# Editing an antibody Fv against ribonuclease P protein

This site on the ribonuclease P protein component of an Actinomycetota bacterium poses a problem of mixed chemistry. A loop offers hydrophobic side chains and backbone hydrogen bonds, but acidic and basic residues lie within and around it, and a binder has to accommodate them all.

Target: MLARDQRLHPRSRVRSTIRHGRRVRSGPIVVHYVPDLARPRAAVVVGRGFGGAVQRHRRQRQVRHALADVWDRLPGGSYVVRALPADATYQELTHSLEAAVSRL

Starting Fv: VH: EVQLVQSGAEVKKPGSSVKVSCKASGYKLIDYTMHWVRQAPGQSLEWIGYIAASDGETDYNQKFKNRATLTVDNPTNTAYMELSSLRSEDTAFYYCVNGSLGKTYWGQGTLVTVSS VL: DIQLTQSPSTLSASVGDRVTITCRASESLSFGRRNYLTWFQQKPGKAPKLLMYAASKLASGVPSRFSGSGSGTEFTLTISSLQPDDFATYYCQQTYNRRLSFGQGTKVEVK

Backbone model:
Amino acid sequence: MLARDQRLHPRSRVRSTIRHGRRVRSGPIVVHYVPDLARPRAAVVVGRGFGGAVQRHRRQRQVRHALADVWDRLPGGSYVVRALPADATYQELTHSLEAAVSRL
Amino acid sequence: EVQLVQSGAEVKKPGSSVKVSCKASGYKLIDYTMHWVRQAPGQSLEWIGYIAASDGETDYNQKFKNRATLTVDNPTNTAYMELSSLRSEDTAFYYCVNGSLGKTYWGQGTLVTVSS
Amino acid sequence: DIQLTQSPSTLSASVGDRVTITCRASESLSFGRRNYLTWFQQKPGKAPKLLMYAASKLASGVPSRFSGSGSGTEFTLTISSLQPDDFATYYCQQTYNRRLSFGQGTKVEVK
């Protein structure tokens, strides 16, 4: 789970990051990124294509844990991490996220 | 590659205003955050404020509130810092600063001299 | 806002010396394993140059004689064997929040 100091807010910042940020796709992961000098802040988004609420919440937790694992490698700025509907293990999510980050 | 090129040196009288430009190449400013920093001769670096063009947010060091205005002109990919009600203490090099962790880009600096 | 205090303000040294500069923050700059402190080098008449980020990681093109350490509120920059090119002023900067702040600088000069 992302701590309060890690979360991207307000919702308008999340929307603008999606609209205007750089977009990097890596497998089942899309990262929207706006560079800044300050520490990273992130939001996680899981689309309705993941079926019901239970499946979406599980995938959100998986992506948040993967994001926590790579946190110390993130460049500064604003992130929105979207999970696409795909069958992926936690290890695959983590590797996809790492690959996306390396291309920022 | 990212480059930040600032406007030339200026000499101003107390009470007037100055507007320093910072033109970016290699990326679009609207997608990023720009900071402004100044350094009086022989002194430390001092943060003025930022503009986050993606959501329109600005924030300023309290010292400069009501005197500094940060803007971005998207068609020309140029950021501006305007400082009004100039005093001799505002004599400094003014820098635009952009980047992310591990990739910090500074403009070349603009000397603003305010002489009484 | 986060205040940064460097020590010493001025340091006289010779080529080959080991040099250590300290930066102290009024609030923790740490989250997890990441420390949001940056070091810059500045020579007269020039813009600051990125030297280190995340407290301990070298910026691209910076010689390995530079190293950084620390966490929380206390950080150090070390030059293991001072070279002629290293006589300059060094600044720490916090990148924990968007309201940036800087140390007052440490001038490293020829003894």

All structures here are predicted, and each effect reflects a computed assessment of the interface, not a measurement. Numbering is sequential along each chain. Binder residues are marked VH or VL, and unmarked residues are the target's.

1. The first design is VH S54Y + VH S100I + VH L101P + VL R98E. VH S54 grazes S16 and H20, VH S100 rests on P35, VH L101 rests on P75, and VL R98 pairs with D36 but lies near R13. The modelled interface improves greatly, and this becomes the running best. The tyrosine packs against H20 and V34, the isoleucine brushes L37, the proline meets P35, D36, P75 and G76, and the glutamate forms salt bridges with R13 and R41. Turning repulsion into attraction plausibly helps, though no edit is isolated.

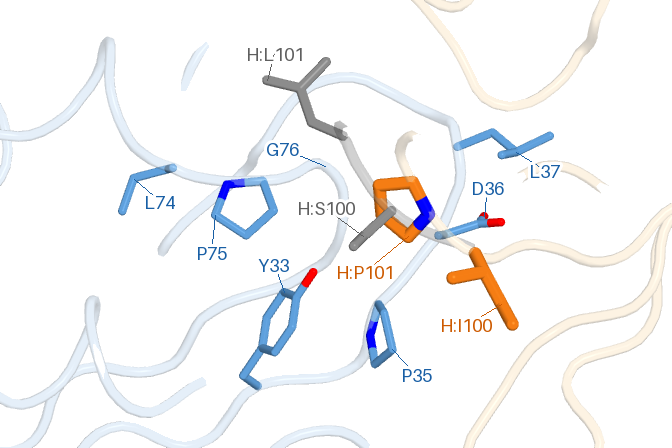
VH L101P and VH S100I near P35, D36, L37 and P75, with old side chains gray, new ones orange and target residues blue. These views use one predicted model apiece and draw its polar contacts as dashes; a bond that most other predictions lack is treated as absent in the text.

2. VH G99I + VL L100F enlarges two residues that lightly touch L37. The modelled interface deteriorates sharply. The isoleucine presses on D36 and L37, while hydrogen bonds from VH T33 to D36 and VH Y50 to R13 disappear. There may be little room beside this target loop.

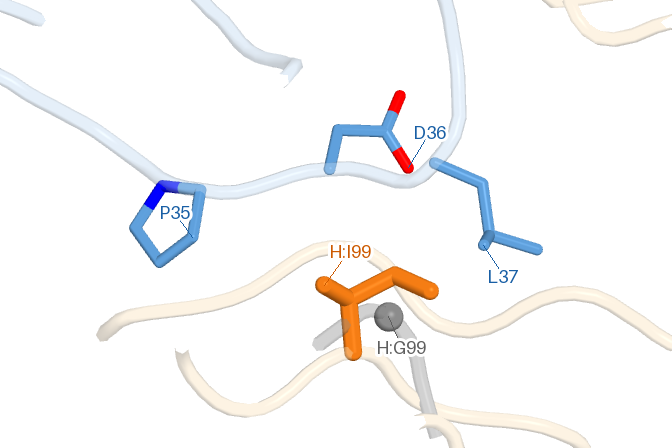
VH G99I beside P35, D36 and L37.

3. In VH N98T + VL Y96M, the original asparagine grazes L37, and the tyrosine hydrogen-bonds to D5 while lying against R39. A large deterioration follows in the model. Methionine keeps the R39 contacts but has no hydroxyl for D5, which probably contributes.

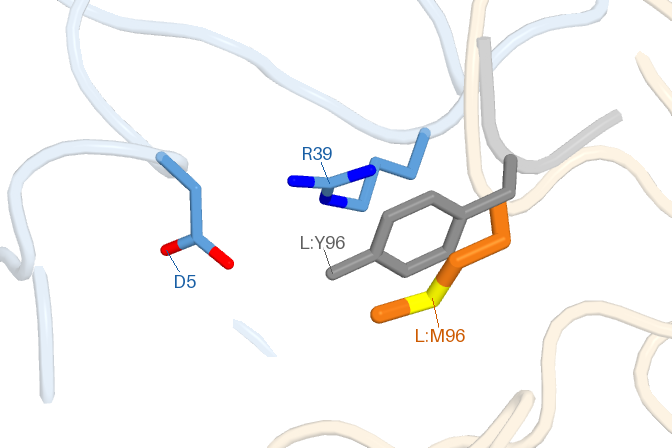
VL Y96M with D5 and R39.

4. Next is VH T33V + VL F31D + VL R33Y. The threonine hydrogen-bonds to D36, the phenylalanine covers A3, Q6 and W71, and the arginine pairs with D72. The modelled interface improves, and all three edits are carried forward. Valine still touches D36, aspartate accepts a hydrogen bond from W71, and tyrosine spreads over Q6, A68, W71 and D72. This broad helix contact, with a new backbone bond from VH G99 to L37, may outweigh the lost salt bridge.

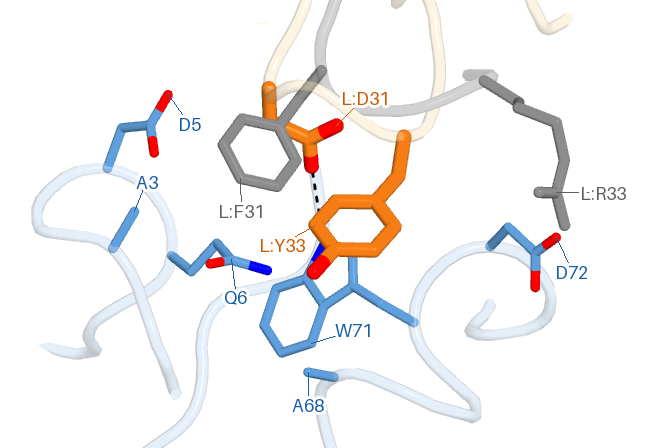
VL R33Y and VL F31D among Q6, A68, W71 and D72.

5. VL R34G + VL T95H replaces an arginine bonded to the L74 backbone and a threonine nestled against L37. The modelled interface deteriorates severely, and the Fv cannot be placed reliably. A lost anchor and crowding are possible causes, but there are no contacts to check.

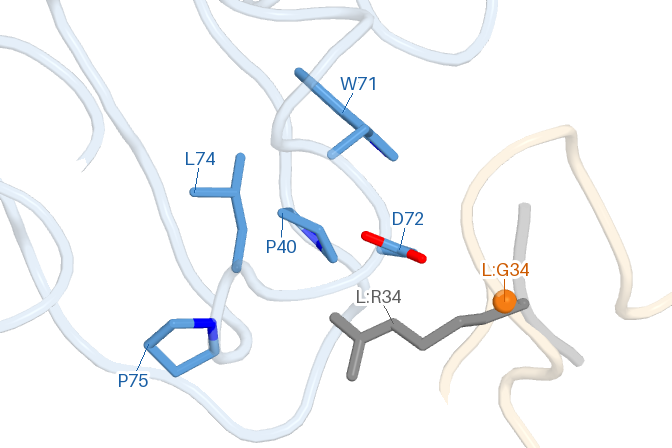
VL R34G, overlaid on the earlier pose, near D72 and L74.

6. VH D31N + VL D31L removes two aspartates, the first skimming V34 and P35, the second bonded to W71. The modelled interface deteriorates. Leucine settles on D5 and Q6, and VL Y33 loses Q6 and W71, suggesting that the VL aspartate also helps seat that ring.

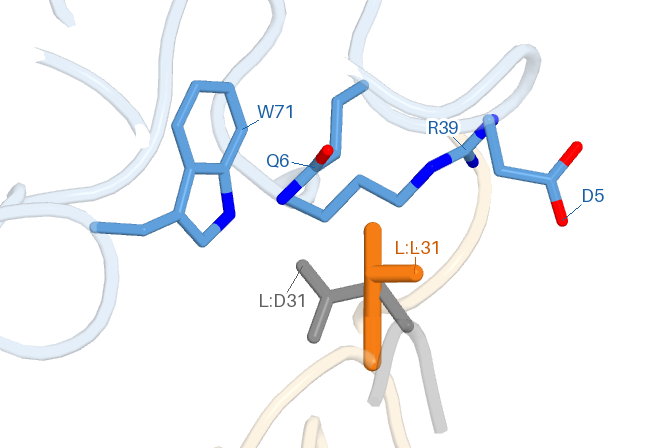
VL D31L beside D5, Q6 and W71.

7. VH Y50W + VH P101E + VL R34E alters residues that respectively bond to R13, touch L37 and bond to the L74 backbone. The deterioration is large, leaving no dependable model of the complex. A glutamate near D72 could be repelled, but the cause is unresolved.

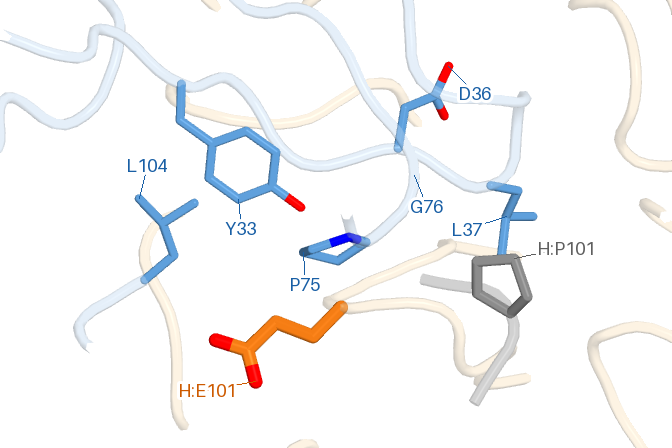
VH P101E, overlaid on the earlier pose, near D36, L37 and P75.

8. This design is VH D55E + VH I100F + VL Y33M + VL Y96R. The old residues contact S16, P35, the W71 patch, and D5 and R39, in that order. Here the modelled interface deteriorates. Methionine keeps most of the patch, phenylalanine scarcely reaches P35, and arginine pairs with D5 but sits near R39, where repulsion may offset the gain.

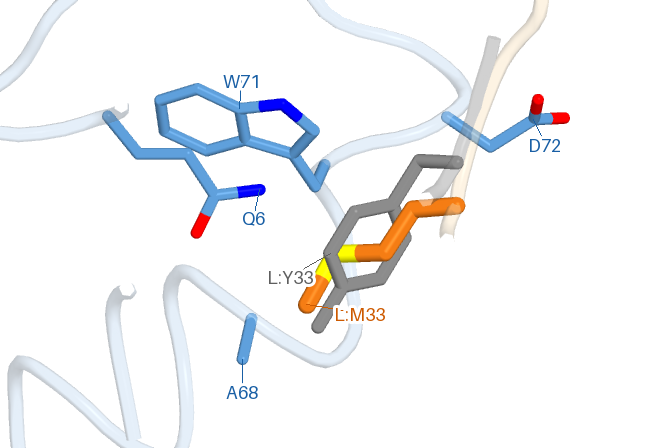
VL Y33M against Q6, A68, W71 and D72.

9. VH I100K + VL R34V + VL Y36R + VL E98Y changes, in order, the partners of P35, of D72 and L74, of R39 and P40, and of R13 and R41. The modelled interface deteriorates markedly. The Fv shifts, VL V34 and VL R36 find no stable partner, and both salt bridges from VL position 98 vanish. Several losses probably add up.

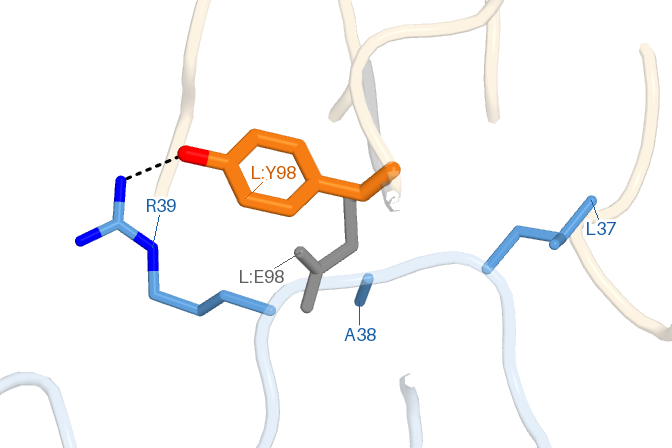
VL E98Y near L37, A38 and R39, with the old binder overlaid on the new pose.

10. In VH Y32L + VH H35L + VH D55Q + VL N97Y, the outgoing residues respectively touch P35, bond to D36, bond to S16, and skim A38 and R39. The result is a steep deterioration of the modelled interface. Most contacts survive, but VH L35 cannot hydrogen-bond to D36, making that loss the likeliest culprit.

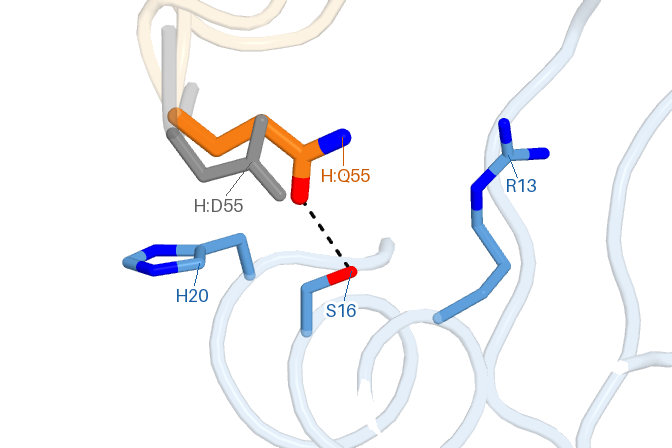
VH D55Q with R13, S16 and H20.

11. VL R34K + VL N97S edits the arginine at D72 and L74 and the asparagine skimming A38 and R39. The modelled interface improves, giving a new running best. Lysine keeps the D72 contact and the L74 backbone bond, and serine remains peripheral, so the contacts do not explain the gain.

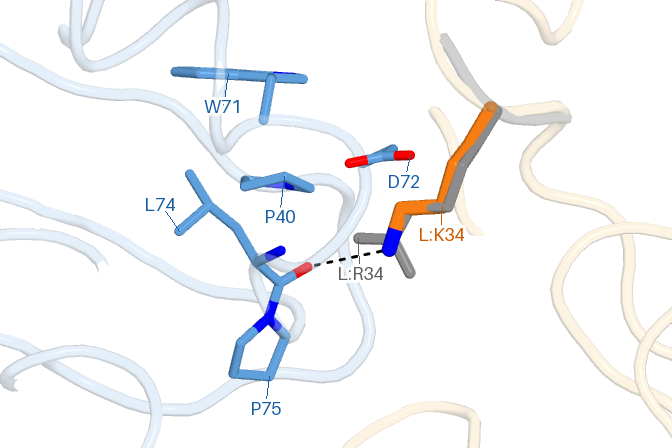
VL R34K beside D72 and L74.

12. VL S30N + VL Y96Q changes a serine that brushes D5 and the tyrosine bonded to it. The modelled interface deteriorates. Neither replacement holds D5, although glutamine retains R39. A polar group alone seems insufficient without tyrosine's reach.

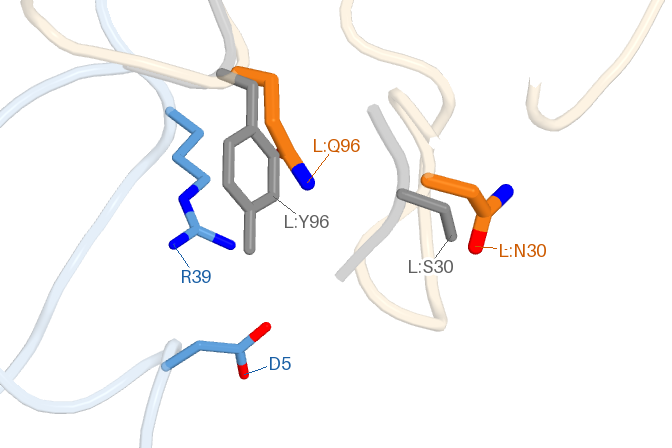
VL Y96Q and VL S30N with D5 and R39.

13. VH E57D + VH P101N + VL D31F acts on the partners of R13, L37 and W71, respectively. The modelled interface deteriorates strongly. The R13 salt bridge persists, asparagine bonds to R22, and phenylalanine covers A3, Q6 and W71. However, VH G99 loses its L37 bond and VH I100 leaves P35, so proline may be holding CDR-H3 in shape.

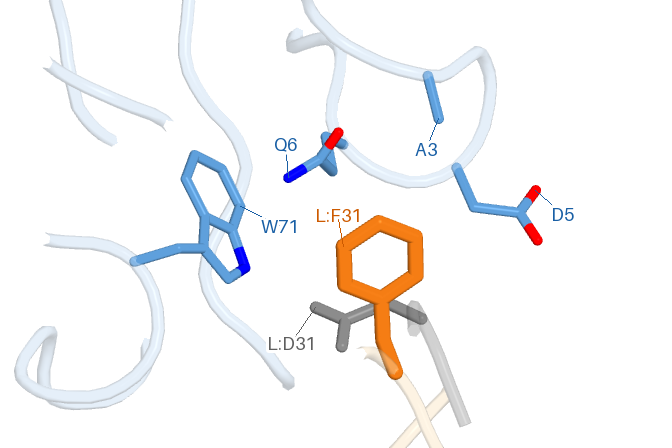
VL D31F near A3, Q6 and W71.

14. VH Y32N + VL Y96L removes two tyrosines, one lying on P35 and one bonded to D5. In the model, the interface deteriorates. Asparagine only grazes V34 and P35, leucine keeps R39 without D5, and VL E98 loses R41. Either missing ring could be responsible.

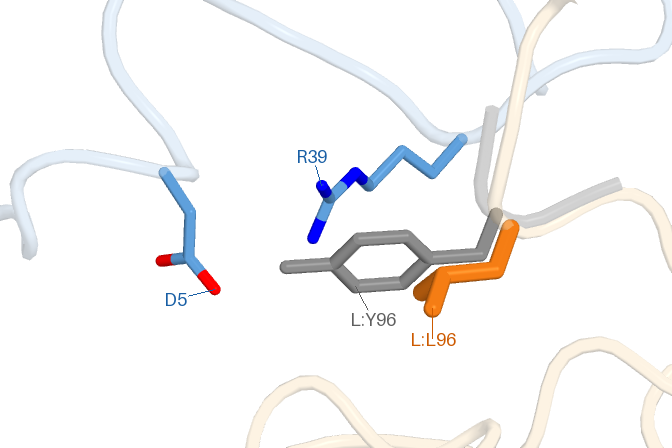
VL Y96L with D5 and R39.

15. In VH T104Q + VL D31L + VL K34G + VL T95I, both threonines start against L37, while the aspartate bonds to W71 and the lysine to L74. The modelled interface deteriorates. Packing on L37 remains and glycine's backbone bonds to D72, but the W71 and L74 bonds go, and VL Y33 loses its patch. A loosened CDR-L1 is a likely cause.

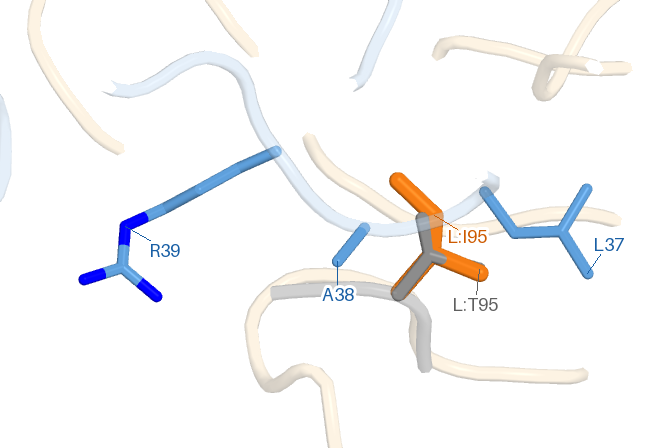
VL T95I beside L37, A38 and R39.

16. VH Y54S + VH P101L + VL D31F restores three starting residues, replacing the tyrosine on H20 and V34, the proline on L37 and the aspartate at W71. The modelled interface deteriorates greatly. Serine contacts S16 and H20 but not V34, leucine lies on target Y33 and P75, and phenylalanine returns to its old patch. The VH G99 bond to L37 again disappears, consistent with a shaping role for proline.

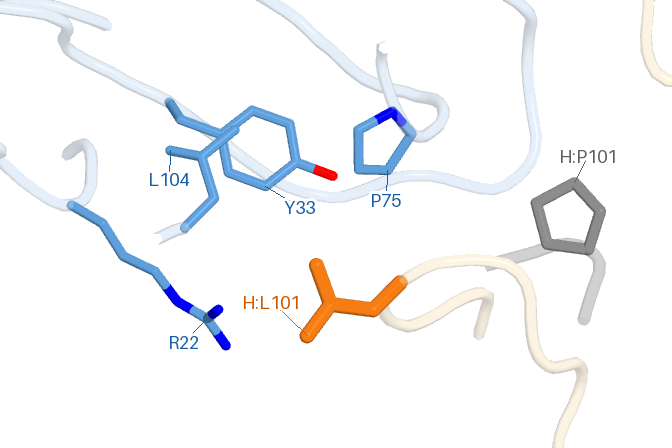
VH P101L near target Y33 and P75, with the old binder overlaid on the new pose.

17. VH Y32R + VL D31F replaces the ring on P35 and the acceptor for W71. This pair makes the modelled interface deteriorate. Arginine keeps P35 but approaches R22, while phenylalanine covers A3, Q6 and W71, and VL Y33 loses its patch. Charge repulsion and competition between the rings may both contribute.

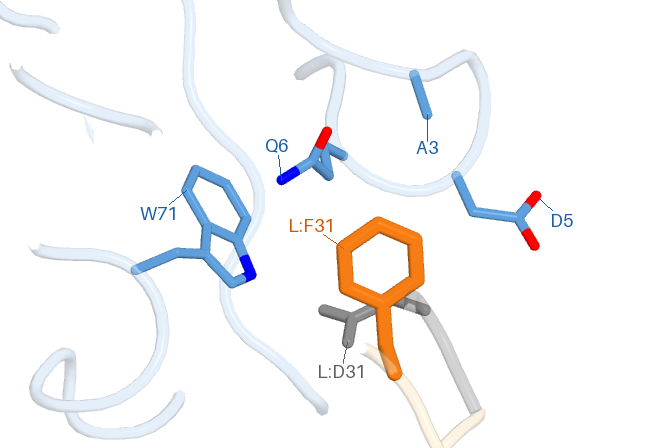
VL D31F among A3, D5, Q6 and W71.

The overall best is design 11, whose modelled interface is confidently placed and greatly improved over the start. It carries VH T33V + VH S54Y + VH S100I + VH L101P + VL F31D + VL R33Y + VL R34K + VL N97S + VL R98E.

Final Fv: VH: EVQLVQSGAEVKKPGSSVKVSCKASGYKLIDYVMHWVRQAPGQSLEWIGYIAAYDGETDYNQKFKNRATLTVDNPTNTAYMELSSLRSEDTAFYYCVNGIPGKTYWGQGTLVTVSS VL: DIQLTQSPSTLSASVGDRVTITCRASESLSDGYKNYLTWFQQKPGKAPKLLMYAASKLASGVPSRFSGSGSGTEFTLTISSLQPDDFATYYCQQTYSERLSFGQGTKVEVK

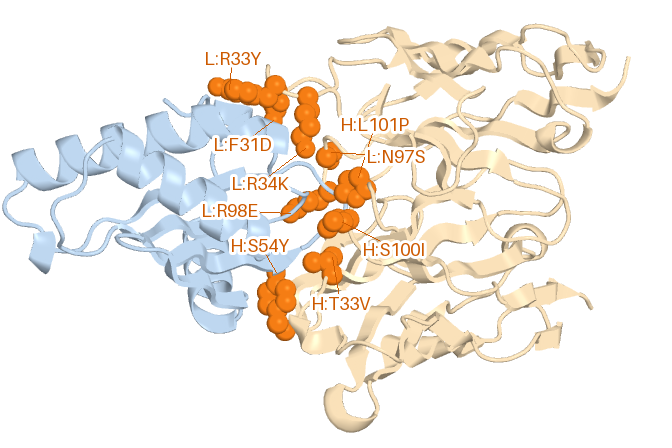
The final complex, with the target pale blue, the binder pale orange and side chains that differ from the start as orange spheres.

The predictions favor a close fit around the target stretch from P35 to R39, although every edit comes in a group, so single-position preferences are inferences. At the centre, VH H35 hydrogen-bonds to D36, VH G99 and VL T95 pair with the target backbone, and the compact VH P101 and VH T104 flank L37. Around them, tyrosines suit the broader surfaces: VH Y32 on P35, VH Y54 on H20 and V34, VL Y33 on Q6, A68 and W71, VL Y36 on R39 and P40, and VL Y96 reaching D5 with its hydroxyl.

The favored charges are acids at VH 57 and VL 98, facing R13 and, for the latter, R41. A small acceptor at VL 31 suits W71, and a lysine at VL 34 suits D72 and the L74 backbone. The predictions argue against extra bulk beside L37, large hydrophobic residues at VL 31 once VL Y33 is present, loss of the basic side chain at VL 34, and positive charges next to R13, R22 or R39.